Side-chain replacements in a nanobody against a DUF1922 protein

The target is a DUF1922 domain-containing protein from Archaea.

Target sequence: MVEYYVITCPYCGEYLACKVGARTKTCTLCGRRFEVRKARILRKVRDGREASIIIRYLKAKKAGISEQLYGKGGSEHHV

Starting nanobody, numbered sequentially along the chain: QVQLVESGGGSAQPGGSLRLSCAVSGSIFKLKGMGWFRQAPGKQRELVARIFVEDGEINYADSVKGRFTISRDNGWNTVYLQSNSLKPEDSAVYYCNVHAVSESSDGHYFYWGQGTQVTVSS

Predicted starting complex, target first:
Amino acid sequence: MVEYYVITCPYCGEYLACKVGARTKTCTLCGRRFEVRKARILRKVRDGREASIIIRYLKAKKAGISEQLYGKGGSEHHV
Amino acid sequence: QVQLVESGGGSAQPGGSLRLSCAVSGSIFKLKGMGWFRQAPGKQRELVARIFVEDGEINYADSVKGRFTISRDNGWNTVYLQSNSLKPEDSAVYYCNVHAVSESSDGHYFYWGQGTQVTVSS
Repeated sequence: MVEYYVITCPYCGEYLACKVGARTKTCTLCGRRFEVRKARILRKVRDGREASIIIRYLKAKKAGISEQLYGKGGSEHHV
Repeated sequence: QVQLVESGGGSAQPGGSLRLSCAVSGSIFKLKGMGWFRQAPGKQRELVARIFVEDGEINYADSVKGRFTISRDNGWNTVYLQSNSLKPEDSAVYYCNVHAVSESSDGHYFYWGQGTQVTVSS
């Protein structure tokens, strides 16, 4: 069983998952490669499924906050 | 208001080429990067290529390395994707994307074009 970290990209703040023990990660949004030790670790979870659920929740919460500040259909995307 | 307009999509035969262009207009406070994403039906949107303003680095998806080339004009007003040796699996809507930092919120923003269809016949 492989545990995962839920992290934020140090370059753009996107929520990402990586395996515990991974040395690097490439951000799926901004495309920057970075050392995992330099990223903020938000949570350690038991598997990739749990990581995906948490990331989906965090992204949805952030999107809801953005809509409150900038309105539905606004021109900006926050990560 | 930032606007991104893609062009150059269309149909190609396997092994063919297409050149995508994205015209970027509007005022951008701090441009961080430009790139291309794609999304095929039933799949998640994926990064294809990105060029970073600060250091000029370029990142490609493994699936396109050696076949696709990203470039831009000197003024960062247009970003291009030269798509060679096209395969049916490259068929997707291609989106231009710009990464910037907002003056007002100091937050990171990703601006998206409307997309241009690329279809490679099987």

All structures and binding outcomes here are computational predictions, and none has been measured.

Step 1 changes the binder's tyrosine 109 to isoleucine, in CDR3. In our computational screen, this is predicted to strengthen binding greatly over the starting design. Tyr109 packs against the target's Glu76 and hydrogen bonds to it. Ile109 gives up that bond but lies against both Glu76 and His78. Its neighbours also gain: binder His108 and Phe110 form backbone-to-backbone hydrogen bonds with target Val79 and His77, and binder Tyr111 meets Glu76, although binder Trp112 loses contact with target Leu29. Isoleucine favors an extended backbone, which may help CDR3 pair with this target strand. The variant becomes the reference, the best design so far, on which further replacements are made.

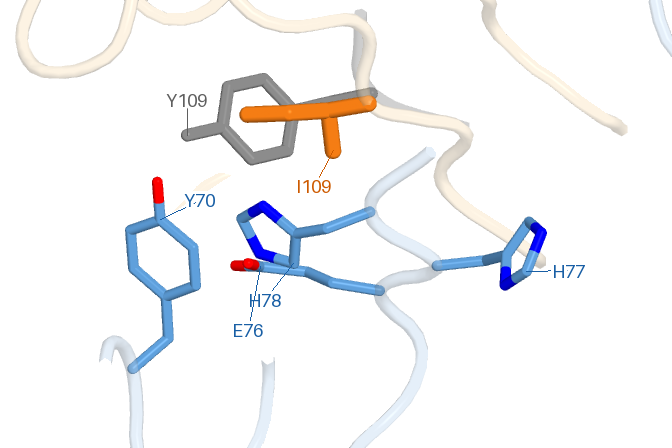
Tyrosine 109 to isoleucine beside target Tyr70, Glu76, His77 and His78, with the old side chain gray, the new one orange and target residues blue. The close-ups each come from a single predicted structure, whose polar contacts are dashed; the description keeps to bonds found in a majority of the models.

Step 2 changes the binder's phenylalanine 110 to leucine, also in CDR3. With this variant, binding is expected to fall far below the reference. Phe110 rests against target Cys12, Leu29, Cys30, His77 and Val79, linking two loops to the strand its backbone pairs with. With Leu110, no reliable binding arrangement emerges. Leucine is hydrophobic too, but it probably lacks the breadth to span these surfaces. Phe110 stays.

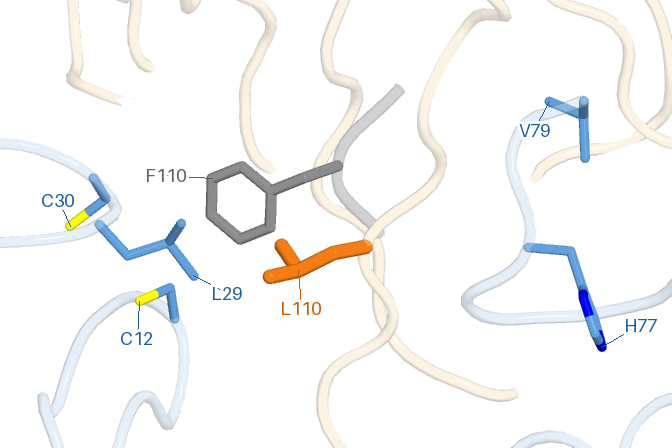
Phenylalanine 110 to leucine, with target Cys12, Leu29, Cys30, His77 and Val79.

Step 3 takes the binder's aspartate 55 to isoleucine, in CDR2. If the binder acquires this replacement, the complex is predicted to be much less stable. Asp55 forms a salt bridge with target Arg32, whereas the variant cannot be placed on the target with confidence. Isoleucine offers the arginine neither a negative charge nor a hydrogen-bond acceptor, a likely reason for the loss. The reference keeps Asp55.

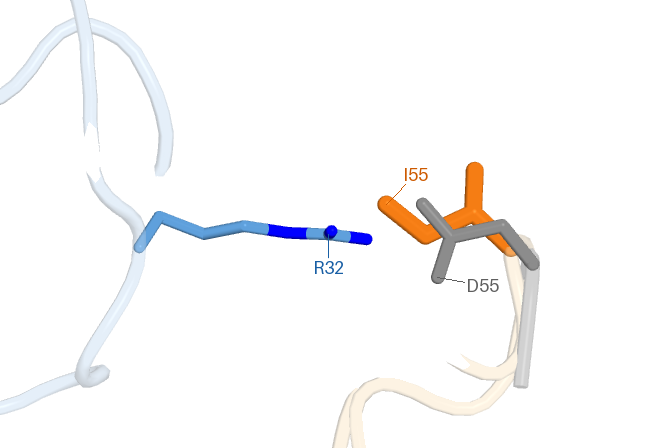
Aspartate 55 to isoleucine near target Arg32, with the variant laid onto the earlier design's pose.

Step 4 changes the binder's asparagine 59 to histidine, in CDR2. The screen predicts that this strengthens binding. Asn59 hydrogen bonds to the backbone of target Gly31, and His59 packs against that residue instead. Glycine has no side chain to shield its backbone, so a flat ring can lie close to it, and this fit may be worth more than the lost bond. The new reference carries Ile109 and His59.

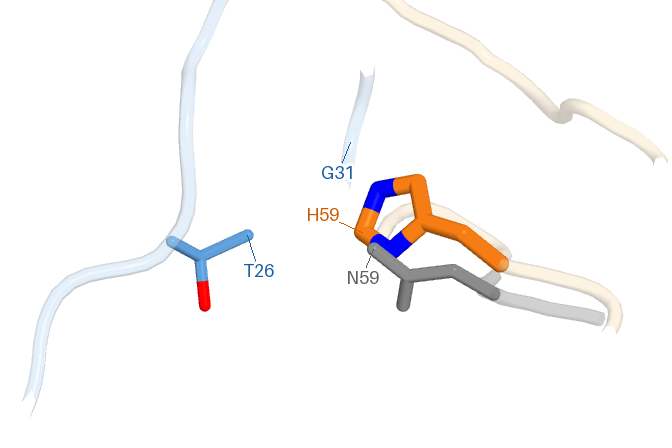
Asparagine 59 to histidine, with target Thr26 and Gly31.

Step 5 changes the binder's histidine 99 to isoleucine, in CDR3. Binding is expected to decrease sharply relative to the reference. His99 only grazes target Tyr11, Cys12 and Cys30, yet the Ile99 variant has no dependable placement on the target. Such light contacts do not readily explain so large an effect. Perhaps a flat ring suits this space, or supports the shape of CDR3, in a way a branched side chain cannot. The replacement is dropped.

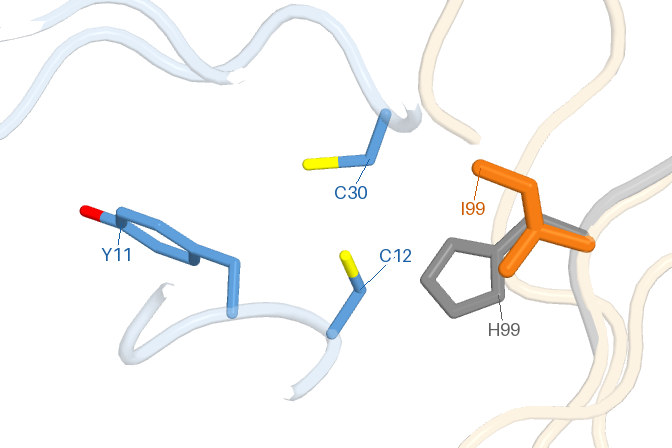
Histidine 99 to isoleucine near target Tyr11, Cys12 and Cys30, with the variant laid onto the earlier design's pose.

Step 6 takes the binder's phenylalanine 52 to glutamine, in CDR2. Assuming this replacement, the modelled complex is far less stable. Phe52 lies across target Cys30, Gly31 and Arg32, and with Gln52 the prediction settles on no convincing complex. An aromatic face is well suited to covering exposed backbone and the long side chain of an arginine, which a flexible, polar glutamine probably does poorly. Phe52 is retained.

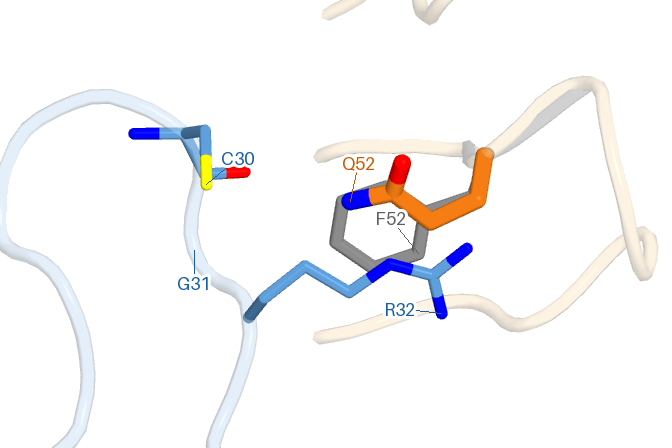
Phenylalanine 52 to glutamine near target Cys30, Gly31 and Arg32, with the variant laid onto the earlier design's pose.

Step 7 changes the binder's aspartate 55 to asparagine. In the screen, this is predicted to weaken binding severely. The salt bridge to target Arg32 is no longer possible, and the binder's position becomes uncertain. Asparagine nearly matches aspartate in shape and can still hydrogen bond, but it is neutral. Together with the isoleucine result, this suggests that the negative charge is what matters. Asp55 stays.

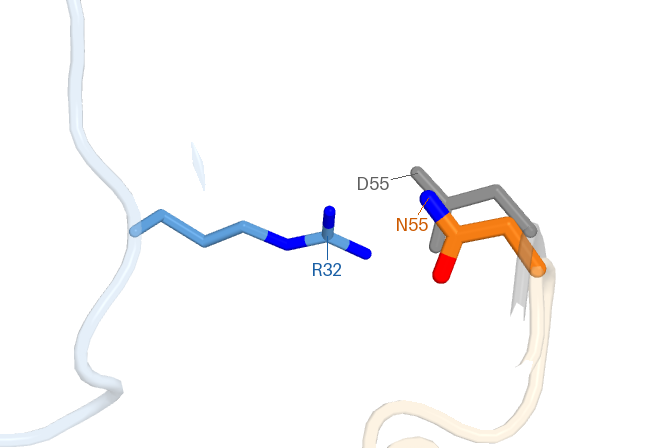
Aspartate 55 to asparagine, with target Arg32.

Step 8 changes the binder's arginine 50 to asparagine, in CDR2. For this variant, binding is expected to decrease relative to the reference. Arg50 hydrogen bonds to the backbone of target Leu29 and Cys30 and also packs against Cys30. Asn50 keeps only the bond to Cys30. The shorter side chain apparently cannot match the reach of arginine, whose tip can donate hydrogen bonds to neighbouring carbonyls at once. The reference is unchanged.

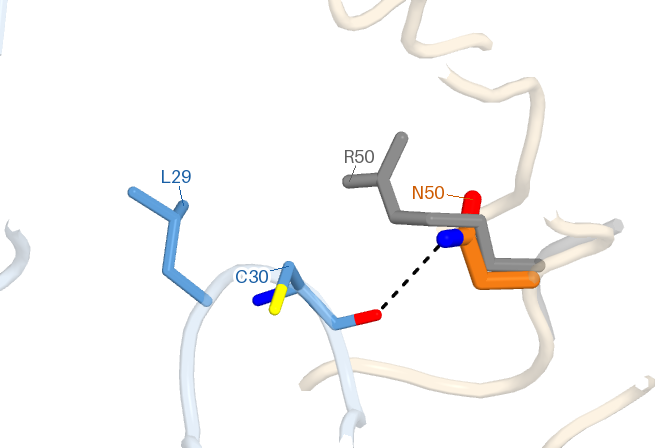
Arginine 50 to asparagine, with target Leu29 and Cys30.

Step 9 takes the binder's isoleucine 109 to threonine. With this replacement, the complex is predicted to be less stable. Ile109 lies against target Glu76 and His78, while Thr109 makes no consistent contact with the target. Threonine also branches close to the backbone, so that feature alone seems insufficient. The position appears to suit a nonpolar side chain with more reach than threonine and less bulk than the original tyrosine. Ile109 is kept.

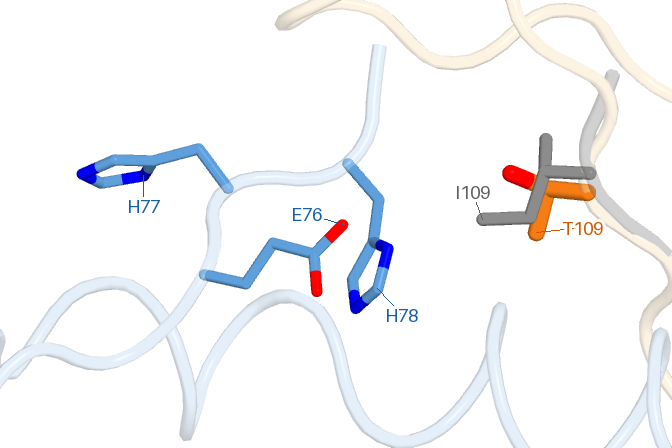
Isoleucine 109 to threonine, with target Glu76, His77 and His78.

Step 10 changes the binder's phenylalanine 52 to histidine. Our screen predicts weaker binding. His52 still packs against target Cys30 and Arg32 and adds a hydrogen bond to the Cys30 backbone, but it loses the contact Phe52 makes with Gly31. The decline is milder than with glutamine, suggesting that a ring preserves part of the fit. The new bond does not seem to make up for a smaller, more polar surface, and Phe52 remains.

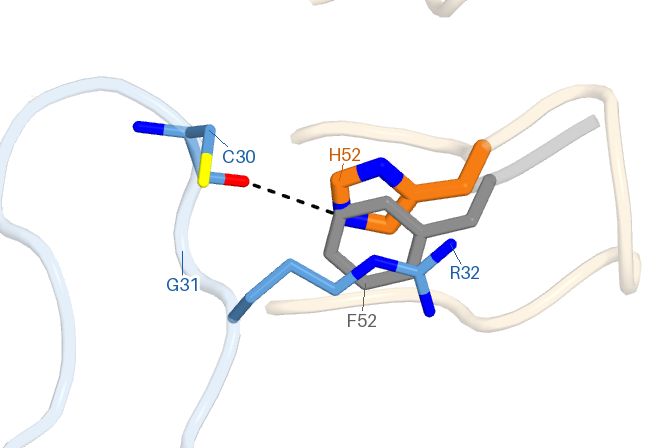
Phenylalanine 52 to histidine, with target Cys30, Gly31 and Arg32.

Step 11 changes the binder's phenylalanine 110 to glutamine. Binding is expected to drop far below that of the reference. In this reference, Phe110 packs against target Cys12, Leu29, Cys30 and Val79 and shares a backbone hydrogen bond with His77. Gln110 yields no trustworthy bound structure. It lacks the ring, as leucine does, and would also put a polar amide among largely nonpolar neighbours. The replacement is not carried forward.

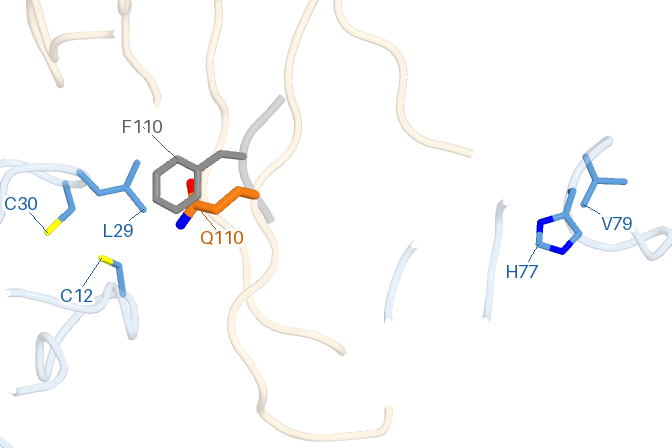
Phenylalanine 110 to glutamine, with target Cys12, Leu29, Cys30, His77 and Val79.

Step 12 takes the binder's serine 104 to threonine, in CDR3. Should the binder acquire it, the complex is predicted to be less stable. Ser104 just brushes Tyr70 in a target helix, and Thr104 has no lasting contact with the target. The contacts say little about the cause, though the extra methyl group might alter how the loop bends. Ser104 stays.

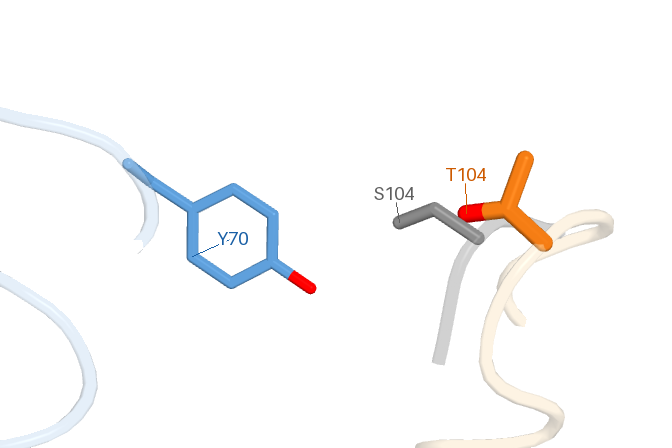
Serine 104 to threonine, with target Tyr70.

Step 13 changes the binder's phenylalanine 52 to asparagine. The screen predicts a large loss of binding. In place of the ring covering target Cys30, Gly31 and Arg32 there is a short amide, and no well-defined complex is found. Both amides fare worse than histidine here, consistent with a need for a broad, flat surface. The reference keeps Phe52.

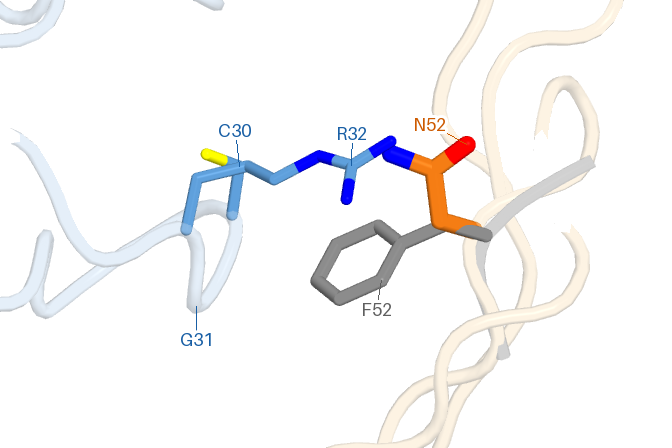
Asparagine in place of phenylalanine 52 near target Cys30, Gly31 and Arg32, with the variant laid onto the earlier design's pose.

Step 14 changes the binder's phenylalanine 110 to arginine. With this variant, binding is expected to decrease greatly. The model cannot position the Arg110 binder reliably. Arginine is large and has a flat tip, but it would bring a charge into the space Phe110 fills among target Cys12, Leu29, Cys30 and Val79. Size alone is apparently no substitute for a nonpolar ring, and Phe110 is retained.

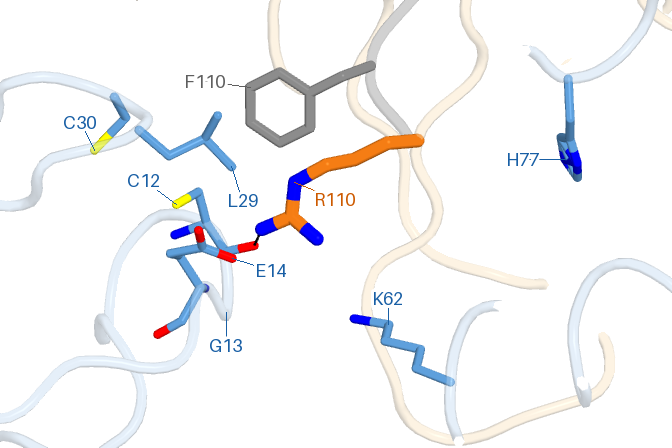
Phenylalanine 110 to arginine, with target Cys12, Gly13, Glu14, Leu29, Cys30, Lys62 and His77.

Step 15 takes the binder's histidine 99 to tryptophan. Given this replacement, the complex is predicted to be more stable. Where His99 hardly reaches target Tyr11, Cys12 and Cys30, Trp99 packs against all three. The larger ring system probably fills space that histidine leaves open next to these two target loops. Set beside the isoleucine result, this points to aromatic shape and reach more than hydrophobicity alone. The reference now carries Ile109, His59 and Trp99.

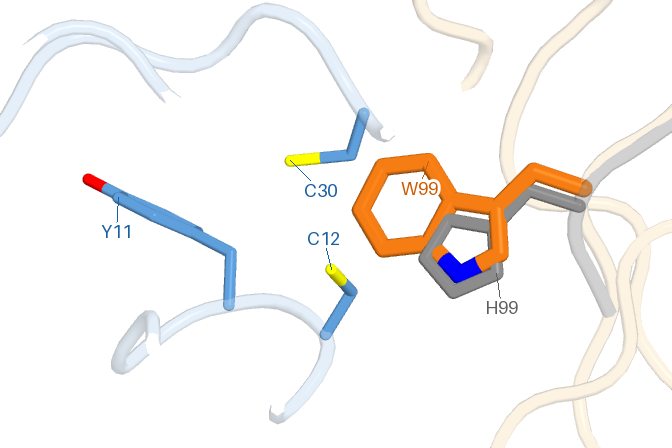
Histidine 99 to tryptophan, with target Tyr11, Cys12 and Cys30.

Step 16 changes the binder's arginine 50 to isoleucine. In the screen, this is predicted to weaken binding greatly. The hydrogen bonds from Arg50 to the backbone of target Leu29 and Cys30 disappear, and the binder docks differently, with Ile50 against target Tyr57. Asparagine keeps one of those bonds and costs less, whereas the isoleucine side chain can make none. The bonds therefore seem to help hold the binder on this loop. Arg50 stays.

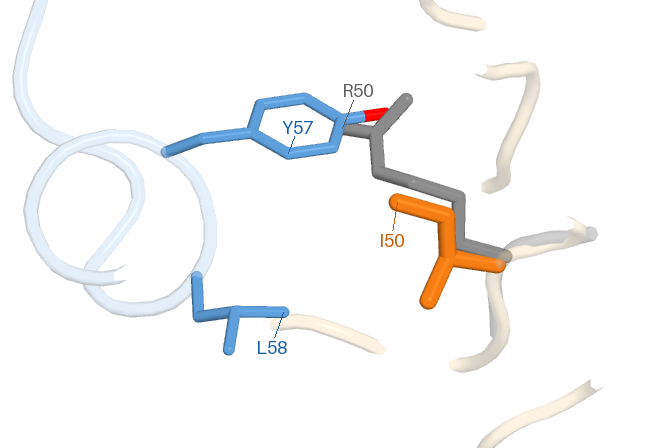
Arginine 50 to isoleucine with target Tyr57 and Leu58, showing the old binder laid onto the new pose.

Step 17 changes the binder's phenylalanine 110 to leucine again, now alongside His59 and Trp99. Binding is expected to fall well short of the reference, by a large margin. Phe110 touches target Cys12, Leu29, Cys30, His77 and Val79, while Leu110 once more leaves the complex unresolved. Trp99 covers the same two cysteines, but it does not appear to compensate for the missing ring. The replacement is set aside.

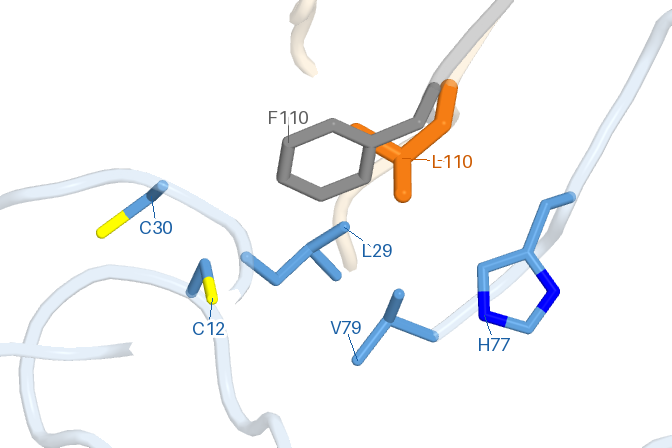
Phenylalanine 110 to leucine near target Cys12, Leu29, Cys30, His77 and Val79, with the variant laid onto the earlier design's pose.

Step 18 revisits the binder's phenylalanine 110 to glutamine, this time with Trp99 present. The resulting complex is predicted to be much less stable. No credible docking replaces the packing of Phe110 and its backbone bond to target His77. Glutamine could in principle make the same backbone bond, so the pairing may depend on the side chain being firmly seated. Phe110 remains in the reference.

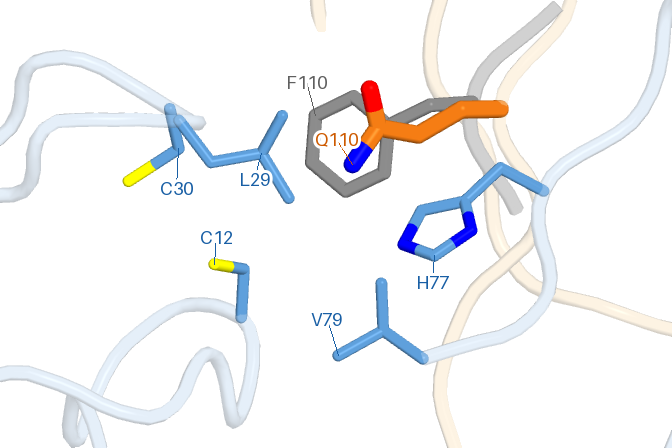
Phenylalanine 110 to glutamine near target Cys12, Leu29, Cys30, His77 and Val79, with the variant laid onto the earlier design's pose.

Step 19 changes the binder's phenylalanine 52 to proline. Our screen predicts far weaker binding, and the variant finds no secure position on the target. Proline's small, nonaromatic ring folds back onto its own backbone and is unlikely to cover target Cys30, Gly31 and Arg32 as Phe52 does. It also removes a backbone hydrogen-bond donor and may distort CDR2. Phe52 is kept.

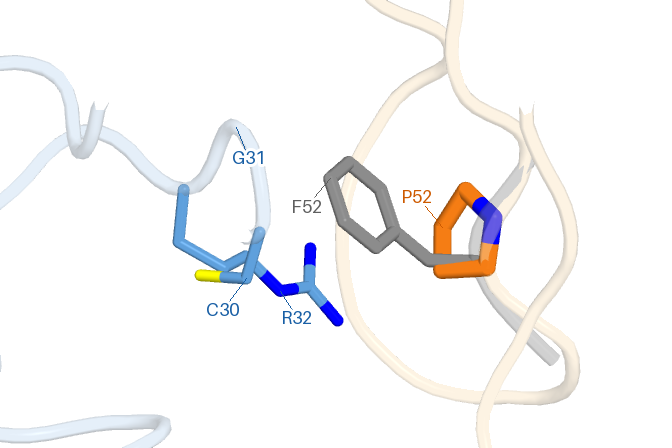
Phenylalanine 52 to proline near target Cys30, Gly31 and Arg32, with the variant laid onto the earlier design's pose.

The best design overall combines tyrosine 109 to isoleucine, asparagine 59 to histidine and histidine 99 to tryptophan. It is predicted to bind far better than the starting nanobody, with a confidently modelled interface.

Final sequence: QVQLVESGGGSAQPGGSLRLSCAVSGSIFKLKGMGWFRQAPGKQRELVARIFVEDGEIHYADSVKGRFTISRDNGWNTVYLQSNSLKPEDSAVYYCNVWAVSESSDGHIFYWGQGTQVTVSS

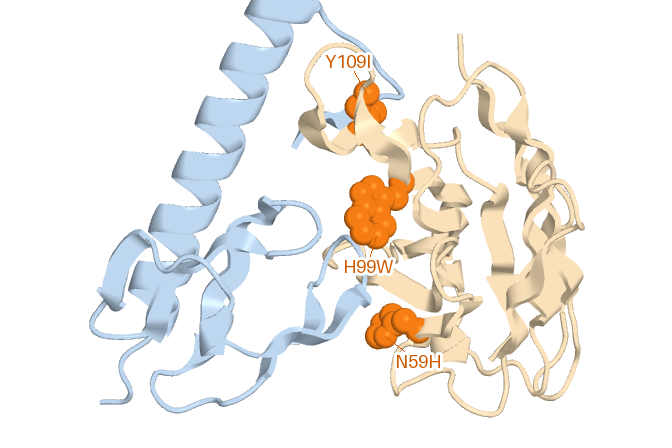
The whole final complex, with the target pale blue, the binder pale orange and the side chains that differ from the start as orange spheres.

The predictions favor a binder that covers the target's loops at Tyr11 and Cys12 and from Leu29 toward Arg32, while pairing with the target's C-terminal strand. In CDR3, they favor phenylalanine at 110 to bridge these surfaces, a large aromatic at 99 against Tyr11, Cys12 and Cys30, and isoleucine at 109 against His78. In the final model, the backbones of binder His108, Phe110 and Trp112 bond to those of target Val79, His77 and Ser75. Binder Tyr111 rests on Glu76, and framework residues Phe37 and Trp112 on Leu29, though no replacement tests these side chains.

In CDR2, the predictions favor a long hydrogen-bond donor, arginine, at 50 for the backbone of target Leu29 and Cys30, phenylalanine at 52 across Cys30 to Arg32, a negative charge at 55 facing Arg32, and a histidine ring at 59 over Gly31. They disfavor giving up the aromatic rings at 52, 99 or 110, neutralizing 55, shortening 50, and placing threonine at 104 or 109. At 52, 59 and 109, a close-fitting side chain is predicted to do better than an alternative that makes a hydrogen bond, whereas the polar contacts at 50 and 55 appear worth preserving.